Side-chain replacements in a minibinder against a DUF86 domain-containing protein

The target is a bacterial DUF86 domain-containing protein.

Target sequence: MPPEFSGVERRLEKLRSCLSDLEALKEKTQKELVEDSNLRAIVERNLELACQCCIDIANRIISVEDIEKPTDYYSAIIKLGESNIIPLDFAKSFASVAGLRNILVHGYLEIDWGEIYQWLQRLDDFHKFVDHIQKYLANK

Starting binder sequence: RNFSREELFELFKEFYQQVKREKREAAGESADDDDDDFSENDYRAMFDVFGPNSRPPSWRRFVRERQ

Predicted complex (target, then binder):
């Protein structure tokens, strides 16, 4: 692997770790998770980190590929799609991780935990992102 | 009256800034932190996750008071 992509690979490893921890929790009911403050914290922290990893991967690839710097985190994901690094339709739907990241990182809004639970049930979207980035790296 | 999705989005931006201001004042922090300079796209992405029909009582009350 070219050395300029080592930062992407490190973030993929962290992302896989976050997803592994989240997979262990998605079998629990929303009630079980909401009623246990420790489990809520683990889910929220790992989702936050997973979103951040995806954004960091996007920005790193944009930098390495000399693509125009995005104006915000949402646009970083969209630019991966526009550059055919990931499918554009997937990028448009997946870019909402920037919104989730901002909500979780800043912590000002009380979040309907039903929304967090739905993200926990949609981990396949994160796995698709990992698969697309792996394919991209395999061709570098 | 019922708000359109775009009207709810504008209300969401106001709601976010109000909650941020209140929590930072309660913590003795400045409201001028650069972390709150979200772009329109960032706010839109946050709103899409938060949802116009979100259940948090504070949001429902905020919207109801402005109908």
């Amino acid at each position: 692997m070219p050395p300029e992509f080592s930062g992407v690979e490190r973030r993929l490893e962290k992302l896989r770790s976050c997803l592994s921890d989240l997979e262990a929790l998605k079998e629990k009911t929303q009630k079980e998770l909401v009623e246990d403050s420790n489990l809520r914290a683990i889910v929220e922290r790992n989702l936050e980190l997973a979103c951040q990893c995806c954004i960091d991967i996007a920005n790193r690839i944009i930098s390495v590929e000399d693509i125009e710097k995005p104006t915000d985190y949402y646009s970083a994901i969209i630019k991966l799609g526009e550059s055919n690094i990931i499918p554009l339709d997937f990028a448009k739907s997946f870019a909402s991780v920037a919104g989730l990241r901002n909500i979780l990182v800043h912590g000002y809004l009380e979040i309907d935990w039903g929304e967090i639970y739905q993200w926990l049930q949609r981990l396949d979207d994160f796995h698709k992102f990992v698969d697309h980035i792996q394919k991209y790296l395999a061709n570098k | 009256r019922n708000f359109s999705r775009e009207e709810l989005f504008e209300l969401f931006k106001e709601f976010y800034q109000q909650v941020k201001r209140e929590k930072r004042e309660a913590a003795g922090e400045s409201a001028d932190d650069d972390d709150d300079d979200f772009s329109e796209n960032d706010y839109r992405a946050m709103f899409d996750v938060f949802g116009p029909n979100s259940r948090p009582p504070s949001w429902r009350r905020f919207v109801r008071e402005r109908q």

All structures and binding effects here are computed predictions, not measurements.

1. The starting binder is the first parent. Its loop residue S39 hydrogen-bonds to target D72, and its D42, in helix 2, sits against that same like-charged aspartate. Should S to G at position 39 and D to V at 42 go into affinity maturation? Prediction: No; they seem to undermine binding badly, so the parent stays. V42 still meets D72, but G39 only grazes it, the pose shifts, and binder N41 also loses its hydrogen bond there. Losing these bonds probably outweighs any relief of charge repulsion.

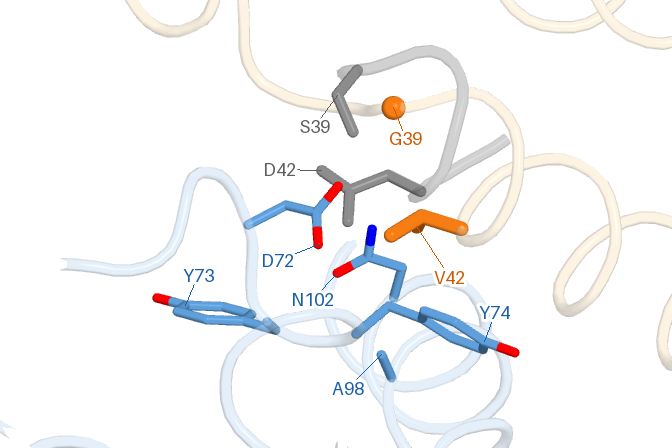
D to V at 42 and S to G at 39 near target D72, Y74 and N102, with old side chains gray, new ones orange and target residues blue. Each close-up shows one of several predicted models, with close polar atoms joined by dashes; the text counts only contacts that most of the models share.

2. Binder M46, in helix 2, rests on target G99, N102 and I103, while P57, in helix 3, has no lasting contact. How do M to Q at position 46 and P to L at 57 affect recognition? Prediction: Recognition suffers greatly; both are dropped. Q46 reaches the same residues, L57 stays clear, and binder R24 leaves target Y108. A polar amide may suit this largely nonpolar patch poorly, or the proline may support the binder's shape.

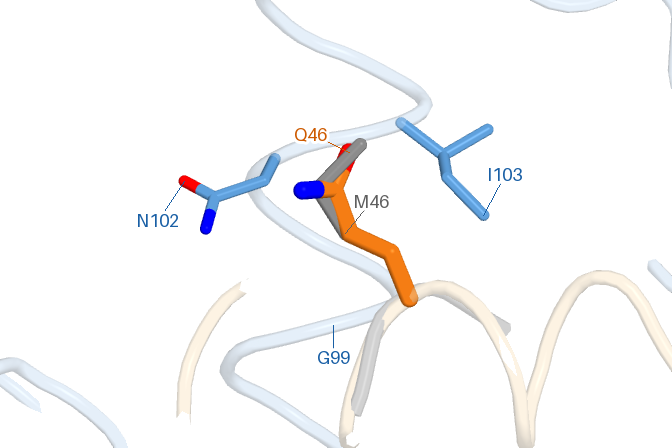
M to Q at 46, with target G99, N102 and I103.

3. Binder K20, in helix 1, lies against target Y108. Does K to L at position 20, with P to N at the noncontacting 57, make the binder stick better? Prediction: No, binding is much worse, and the parent stays. No reliable complex emerges, so contacts cannot explain the result. Both mutants lacking P57 fare badly, hinting at a structural role, but each carries another replacement.

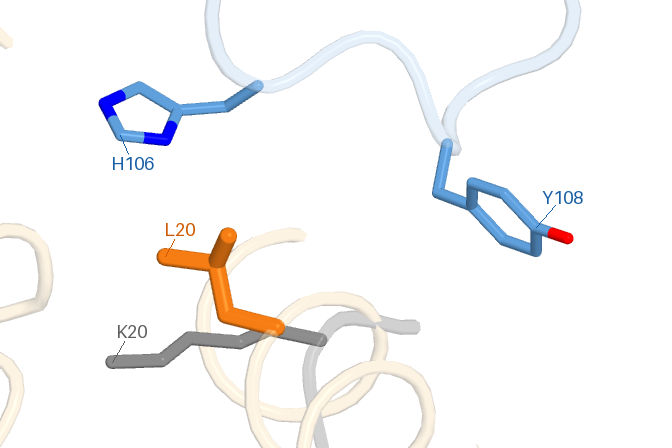
K to L at 20, with target H106 and Y108.

4. Binder K23, in helix 1, leans on target Y108 and hydrogen-bonds to its backbone; loop residue D35 has no stable contact. What do K to F at position 23 and D to L at 35 do to binding? Prediction: They impair it severely and are discarded. F23 still meets Y108 but cannot form the hydrogen bond, and L35 stays off the target. Both swap a charge for a hydrophobic group, which may be unfavorable in exposed positions, but the contacts do not settle the cause.

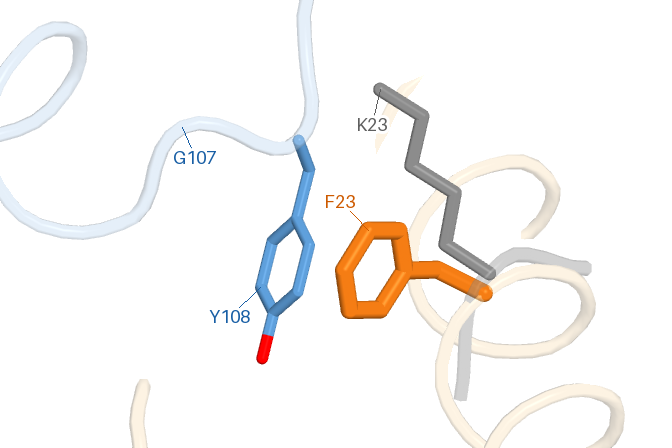
K to F at 23, with target G107 and Y108.

5. In binder helix 1, F15 touches target L109, and Y16 touches Y108 and L109. In a binder loop, R55 has no regular partner and P56 meets target E110. Do F to W at position 15, Y to V at 16, R to K at 55 and P to V at 56 push affinity up or down? Prediction: Up, and this mutant becomes the parent. V16 keeps L109 and V56 covers E110 and I111, while W15 only brushes L109 and E110, and K55 brushes D112. Added nonpolar contact with I111 may help, though no replacement can be credited alone. Binder F12 and R24 lose their contacts and K23 its hydrogen bond, so these appear dispensable here.

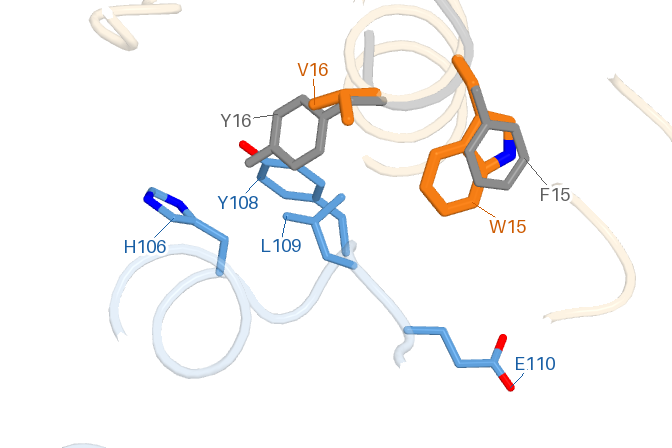
Y to V at 16 and F to W at 15, with target Y108, L109 and E110.

6. Binder K20 touches target Y108, and V56 touches E110 and I111. Should K to M at position 20 and V to A at 56 go into affinity maturation? Prediction: Optional; binding seems about the same, and the parent is retained. M20 keeps Y108, plausibly because methionine resembles lysine's long, flexible stem. A56 only skims the target loop, but binder W15 and V19 settle on L109 and D42 hydrogen-bonds to the Y74 backbone, perhaps compensating.

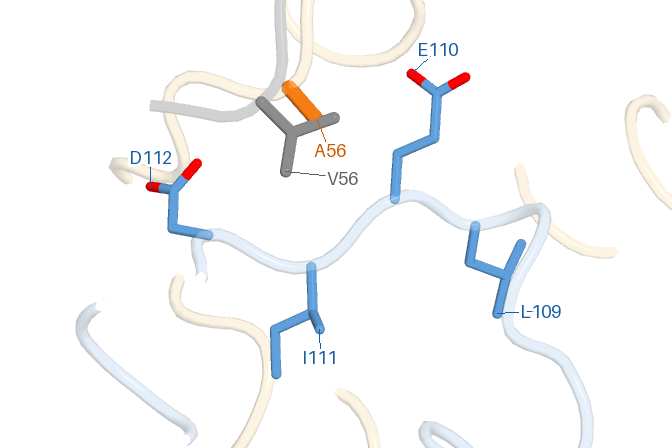
V to A at 56, with target L109, E110, I111 and D112.

7. With binder K20 on target Y108 and binder D42 beside target D72, how does recognition respond to K to M at position 20 and D to Q at 42? Prediction: It suffers greatly; neither is kept. M20 spreads across H106, Y108 and L109, and Q42 still meets D72, but binder N41 loses its hydrogen bond to D72. Since M20 is tolerated in mutant 6, Q42 is the likelier cause, perhaps by unsettling its neighbor.

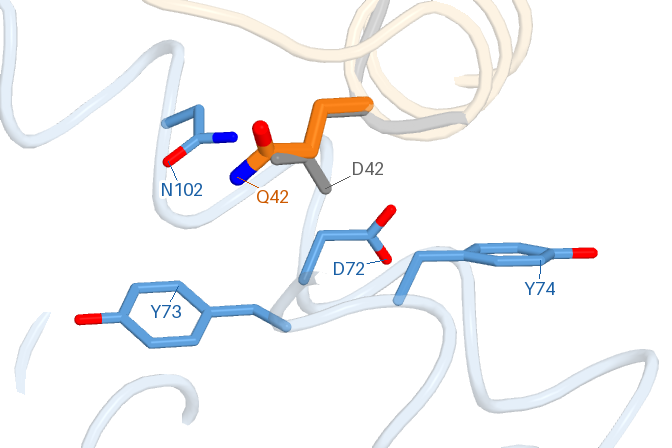
D to Q at 42, with target D72, Y74 and N102.

8. Binder V49, in helix 2, sits on target S96, G99, L100 and I103. Binder K23 touches Y108, K55 grazes D112, and V56 meets E110 and I111. Does the binder stick better with K to N at position 23, V to W at 49, K to Y at 55 and V to N at 56? Prediction: No, binding is worse, so the parent stays. W49 hydrogen-bonds to S96 and W119 and reaches L100 and R122. N56 bonds to the L109 and E110 backbone, N23 keeps Y108, and Y55 makes only glancing contact. However, binder S39, N41 and D42 all lose interactions with D72, possibly because the bulky tryptophan displaces helix 2.

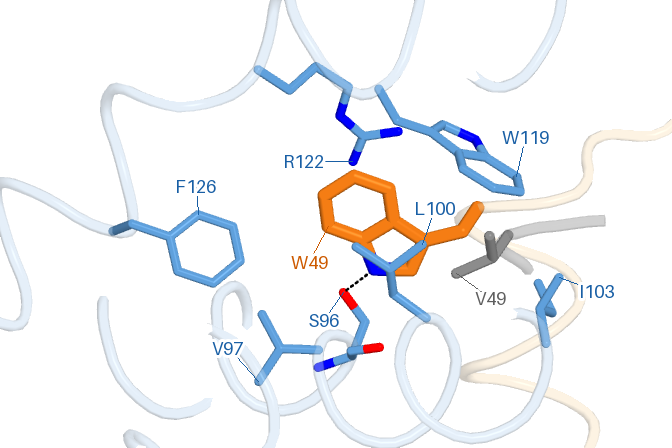
V to W at 49, with target S96, L100, W119 and R122.

9. Binder loop residue F38 rests on target N102 and H106, K20 on Y108, M46 on G99, N102 and I103, and V56 on E110 and I111. What is the effect of K to I at position 20, F to L at 38, M to A at 46 and V to S at 56? Prediction: They impair binding severely and are set aside. The model finds no dependable pose. Shrinking several nonpolar side chains together probably strips away too much contact surface.

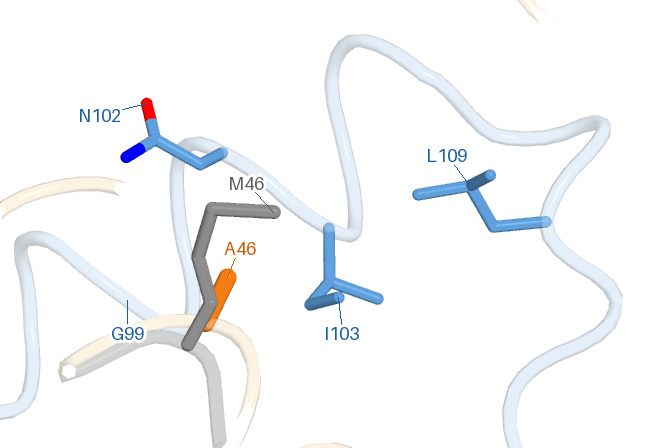
M to A at 46, with target G99, N102, I103 and L109.

10. Binder F38 covers target N102 and H106, and V56 covers E110 and I111. Which way does affinity move with just F to L at position 38 and V to S at 56? Prediction: Down, leaving the parent in place. L38 loses H106 and scarcely reaches N102, while S56 only brushes L109 and E110. Because a small alanine at 56 is tolerated in mutant 6, the missing ring is the likelier cause. The drop is milder than in mutant 9, implicating I20, A46 or both there.

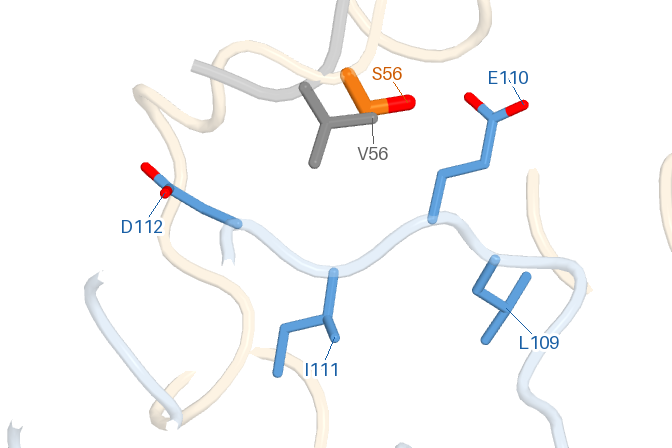
V to S at 56, with target L109, E110, I111 and D112.

11. Binder V16 touches target L109, and D42 lies near target D72. Should V to L at position 16 and D to Y at 42 go into affinity maturation? Prediction: No; they seem to undermine binding and are not kept. L16 retains L109, and Y42 hydrogen-bonds to target R101 and H106 while resting on N102. Binder F38 loses N102 and S39 loses D72, suggesting that the tyrosine gains its contacts at its neighbors' expense.

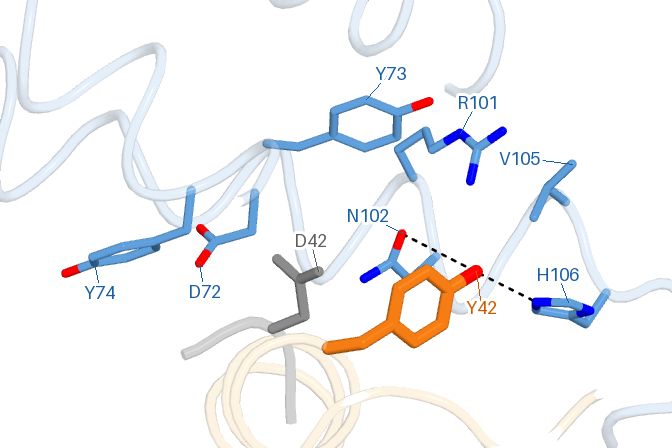
D to Y at 42, with target D72, R101, N102 and H106.

12. Binder K20 meets target Y108, F38 meets N102 and H106, M46 lies over G99, N102 and I103, and V56 meets E110 and I111. How is recognition affected by K to E at position 20, F to V at 38, M to E at 46 and V to L at 56? Prediction: It suffers greatly, and the parent stays. No trustworthy pose is found. Burying a charge at 46 and removing the ring at 38 are plausible causes, but cannot be separated from the other replacements.

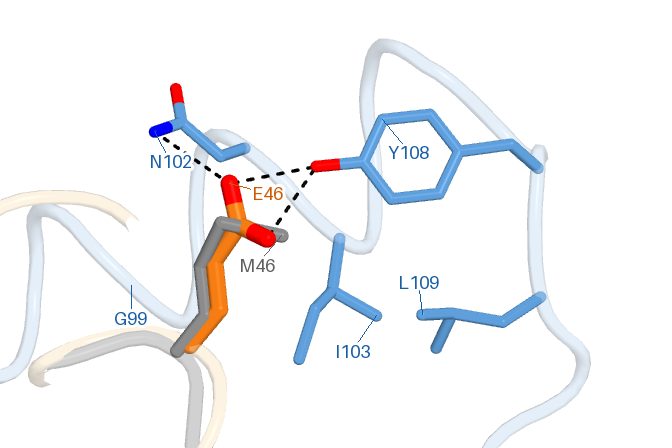
M to E at 46, with target G99, N102, I103 and L109.

13. In binder helix 2, N41 hydrogen-bonds to target D72 and touches Y74, D42 adjoins D72, and V49 sits on S96, G99, L100 and I103; binder K20 touches Y108. Do K to I at position 20, N to K at 41, D to H at 42 and V to K at 49 make it stick better? Prediction: No, binding is far worse, and all are dropped. The binder has no convincing placement. Lysine at 49 would put a charge on a mostly nonpolar surface, while the other helix 2 changes probably disturb the bonding to D72.

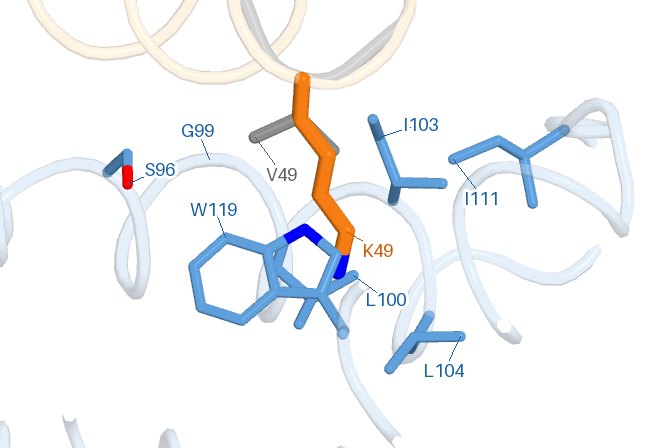
V to K at 49, with the mutant laid onto the parent's pose beside target S96, L100, I103 and W119.

14. Binder A45, in helix 2, just grazes target Y74 and G99. Binder K20 touches Y108, N41 bonds to D72, and V49 covers the patch around L100. What do K to F at position 20, N to P at 41, A to R at 45 and V to A at 49 do to binding? Prediction: They impair it severely; the parent is unchanged. No pose can be trusted, so the reasons are guesses: proline removes the hydrogen-bonding side chain, arginine may crowd the interface, and alanine covers less of it.

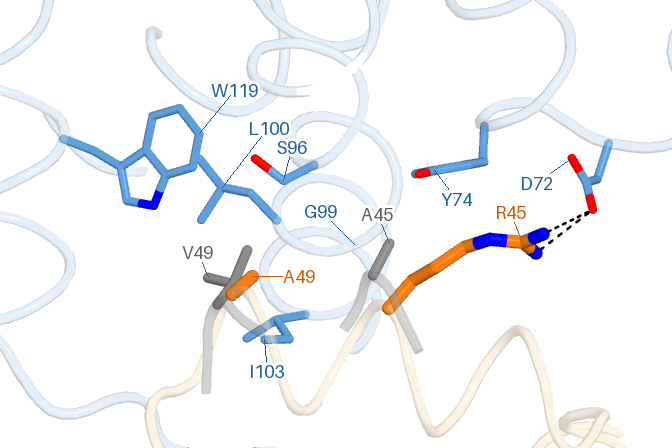
V to A at 49 and A to R at 45, with target Y74, G99, L100 and I103.

15. In binder helix 1, F12 now has no lasting contact, and V19 touches target Y108. Do F to Y at position 12 and V to R at 19 push affinity up or down? Prediction: Up, and this mutant becomes the parent. R19 keeps Y108 and forms a salt bridge with target E110, while Y12 only brushes I103. Binder F38 and M46 gain L109, and F50 gains E110. Arginine probably helps by laying its stem along the ring and pairing its charge with the glutamate, though it is not tried alone.

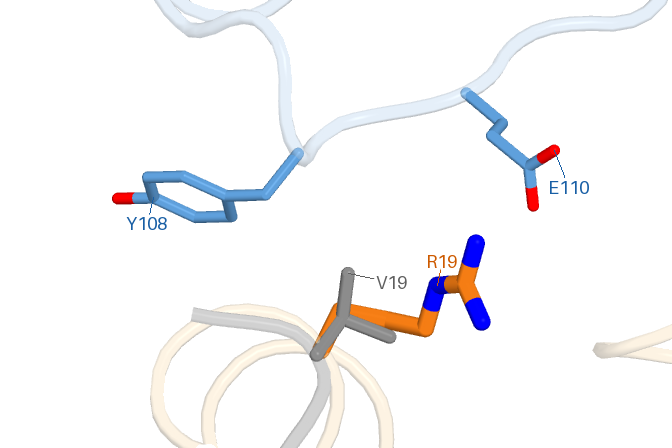
V to R at 19, with target Y108 and E110.

16. Binder R19 engages target Y108 and E110. In the binder loop, D36 has no regular partner, F38 rests on N102, H106 and L109, and S39 bonds to D72. Should R to I at position 19, D to P at 36, F to K at 38 and S to N at 39 go into affinity maturation? Prediction: No; they seem to undermine binding badly and are discarded. I19 touches Y108 and L109 but cannot form the salt bridge, and P36, K38 and N39 all stay off the target. The loop's detachment and the lost charge pair probably both contribute.

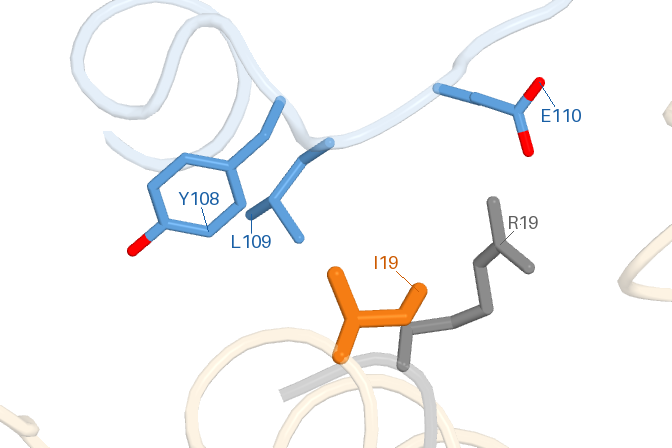
R to I at 19, with target Y108, L109 and E110.

The best design is mutant 15, which also carries the replacements of mutant 5. It is predicted to bind far better than the starting binder, with a confidently modelled interface.

Final binder sequence: RNFSREELFELYKEWVQQRKREKREAAGESADDDDDDFSENDYRAMFDVFGPNSKVPSWRRFVRERQ

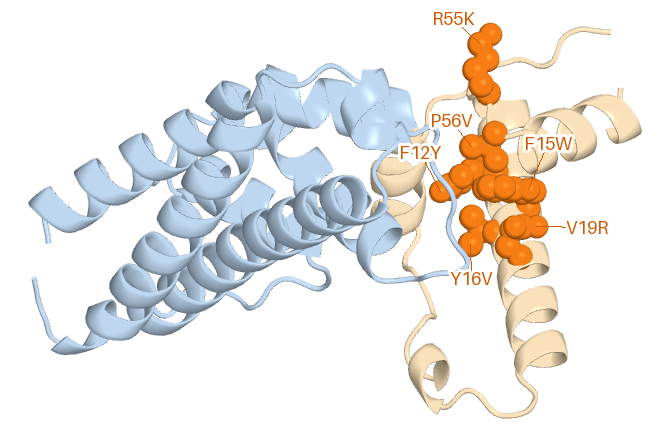
The final complex, with the target pale blue, the binder pale orange and side chains that differ from the start as orange spheres.

Along the target loop from Y108 to D112, the predictions favor arginine at binder position 19 to pair with E110, valine at 16 against L109, and lysines at 20 and 23 against Y108, with methionine apparently acceptable at 20. Binder F50 and a small nonpolar residue at 56 cover E110 and I111, and S58 hydrogen-bonds to E110. On the target helix from S96 to I103, they favor methionine at 46 and a compact valine at 49, with the aromatic F38 bridging N102, H106 and L109. At target D72, they favor hydrogen bonds from binder S39 and N41, with D42 retained despite its like charge.

The predictions disfavor polar or much smaller side chains at 46, a charge or a large size change at 49, loss of the ring at 38, and replacement of D42 or P57, although each warning comes from mutants with several changes. Above all, they favor preserving the hydrogen bonds to D72, since every mutant modelled as losing one fares worse, even when it gains contacts elsewhere.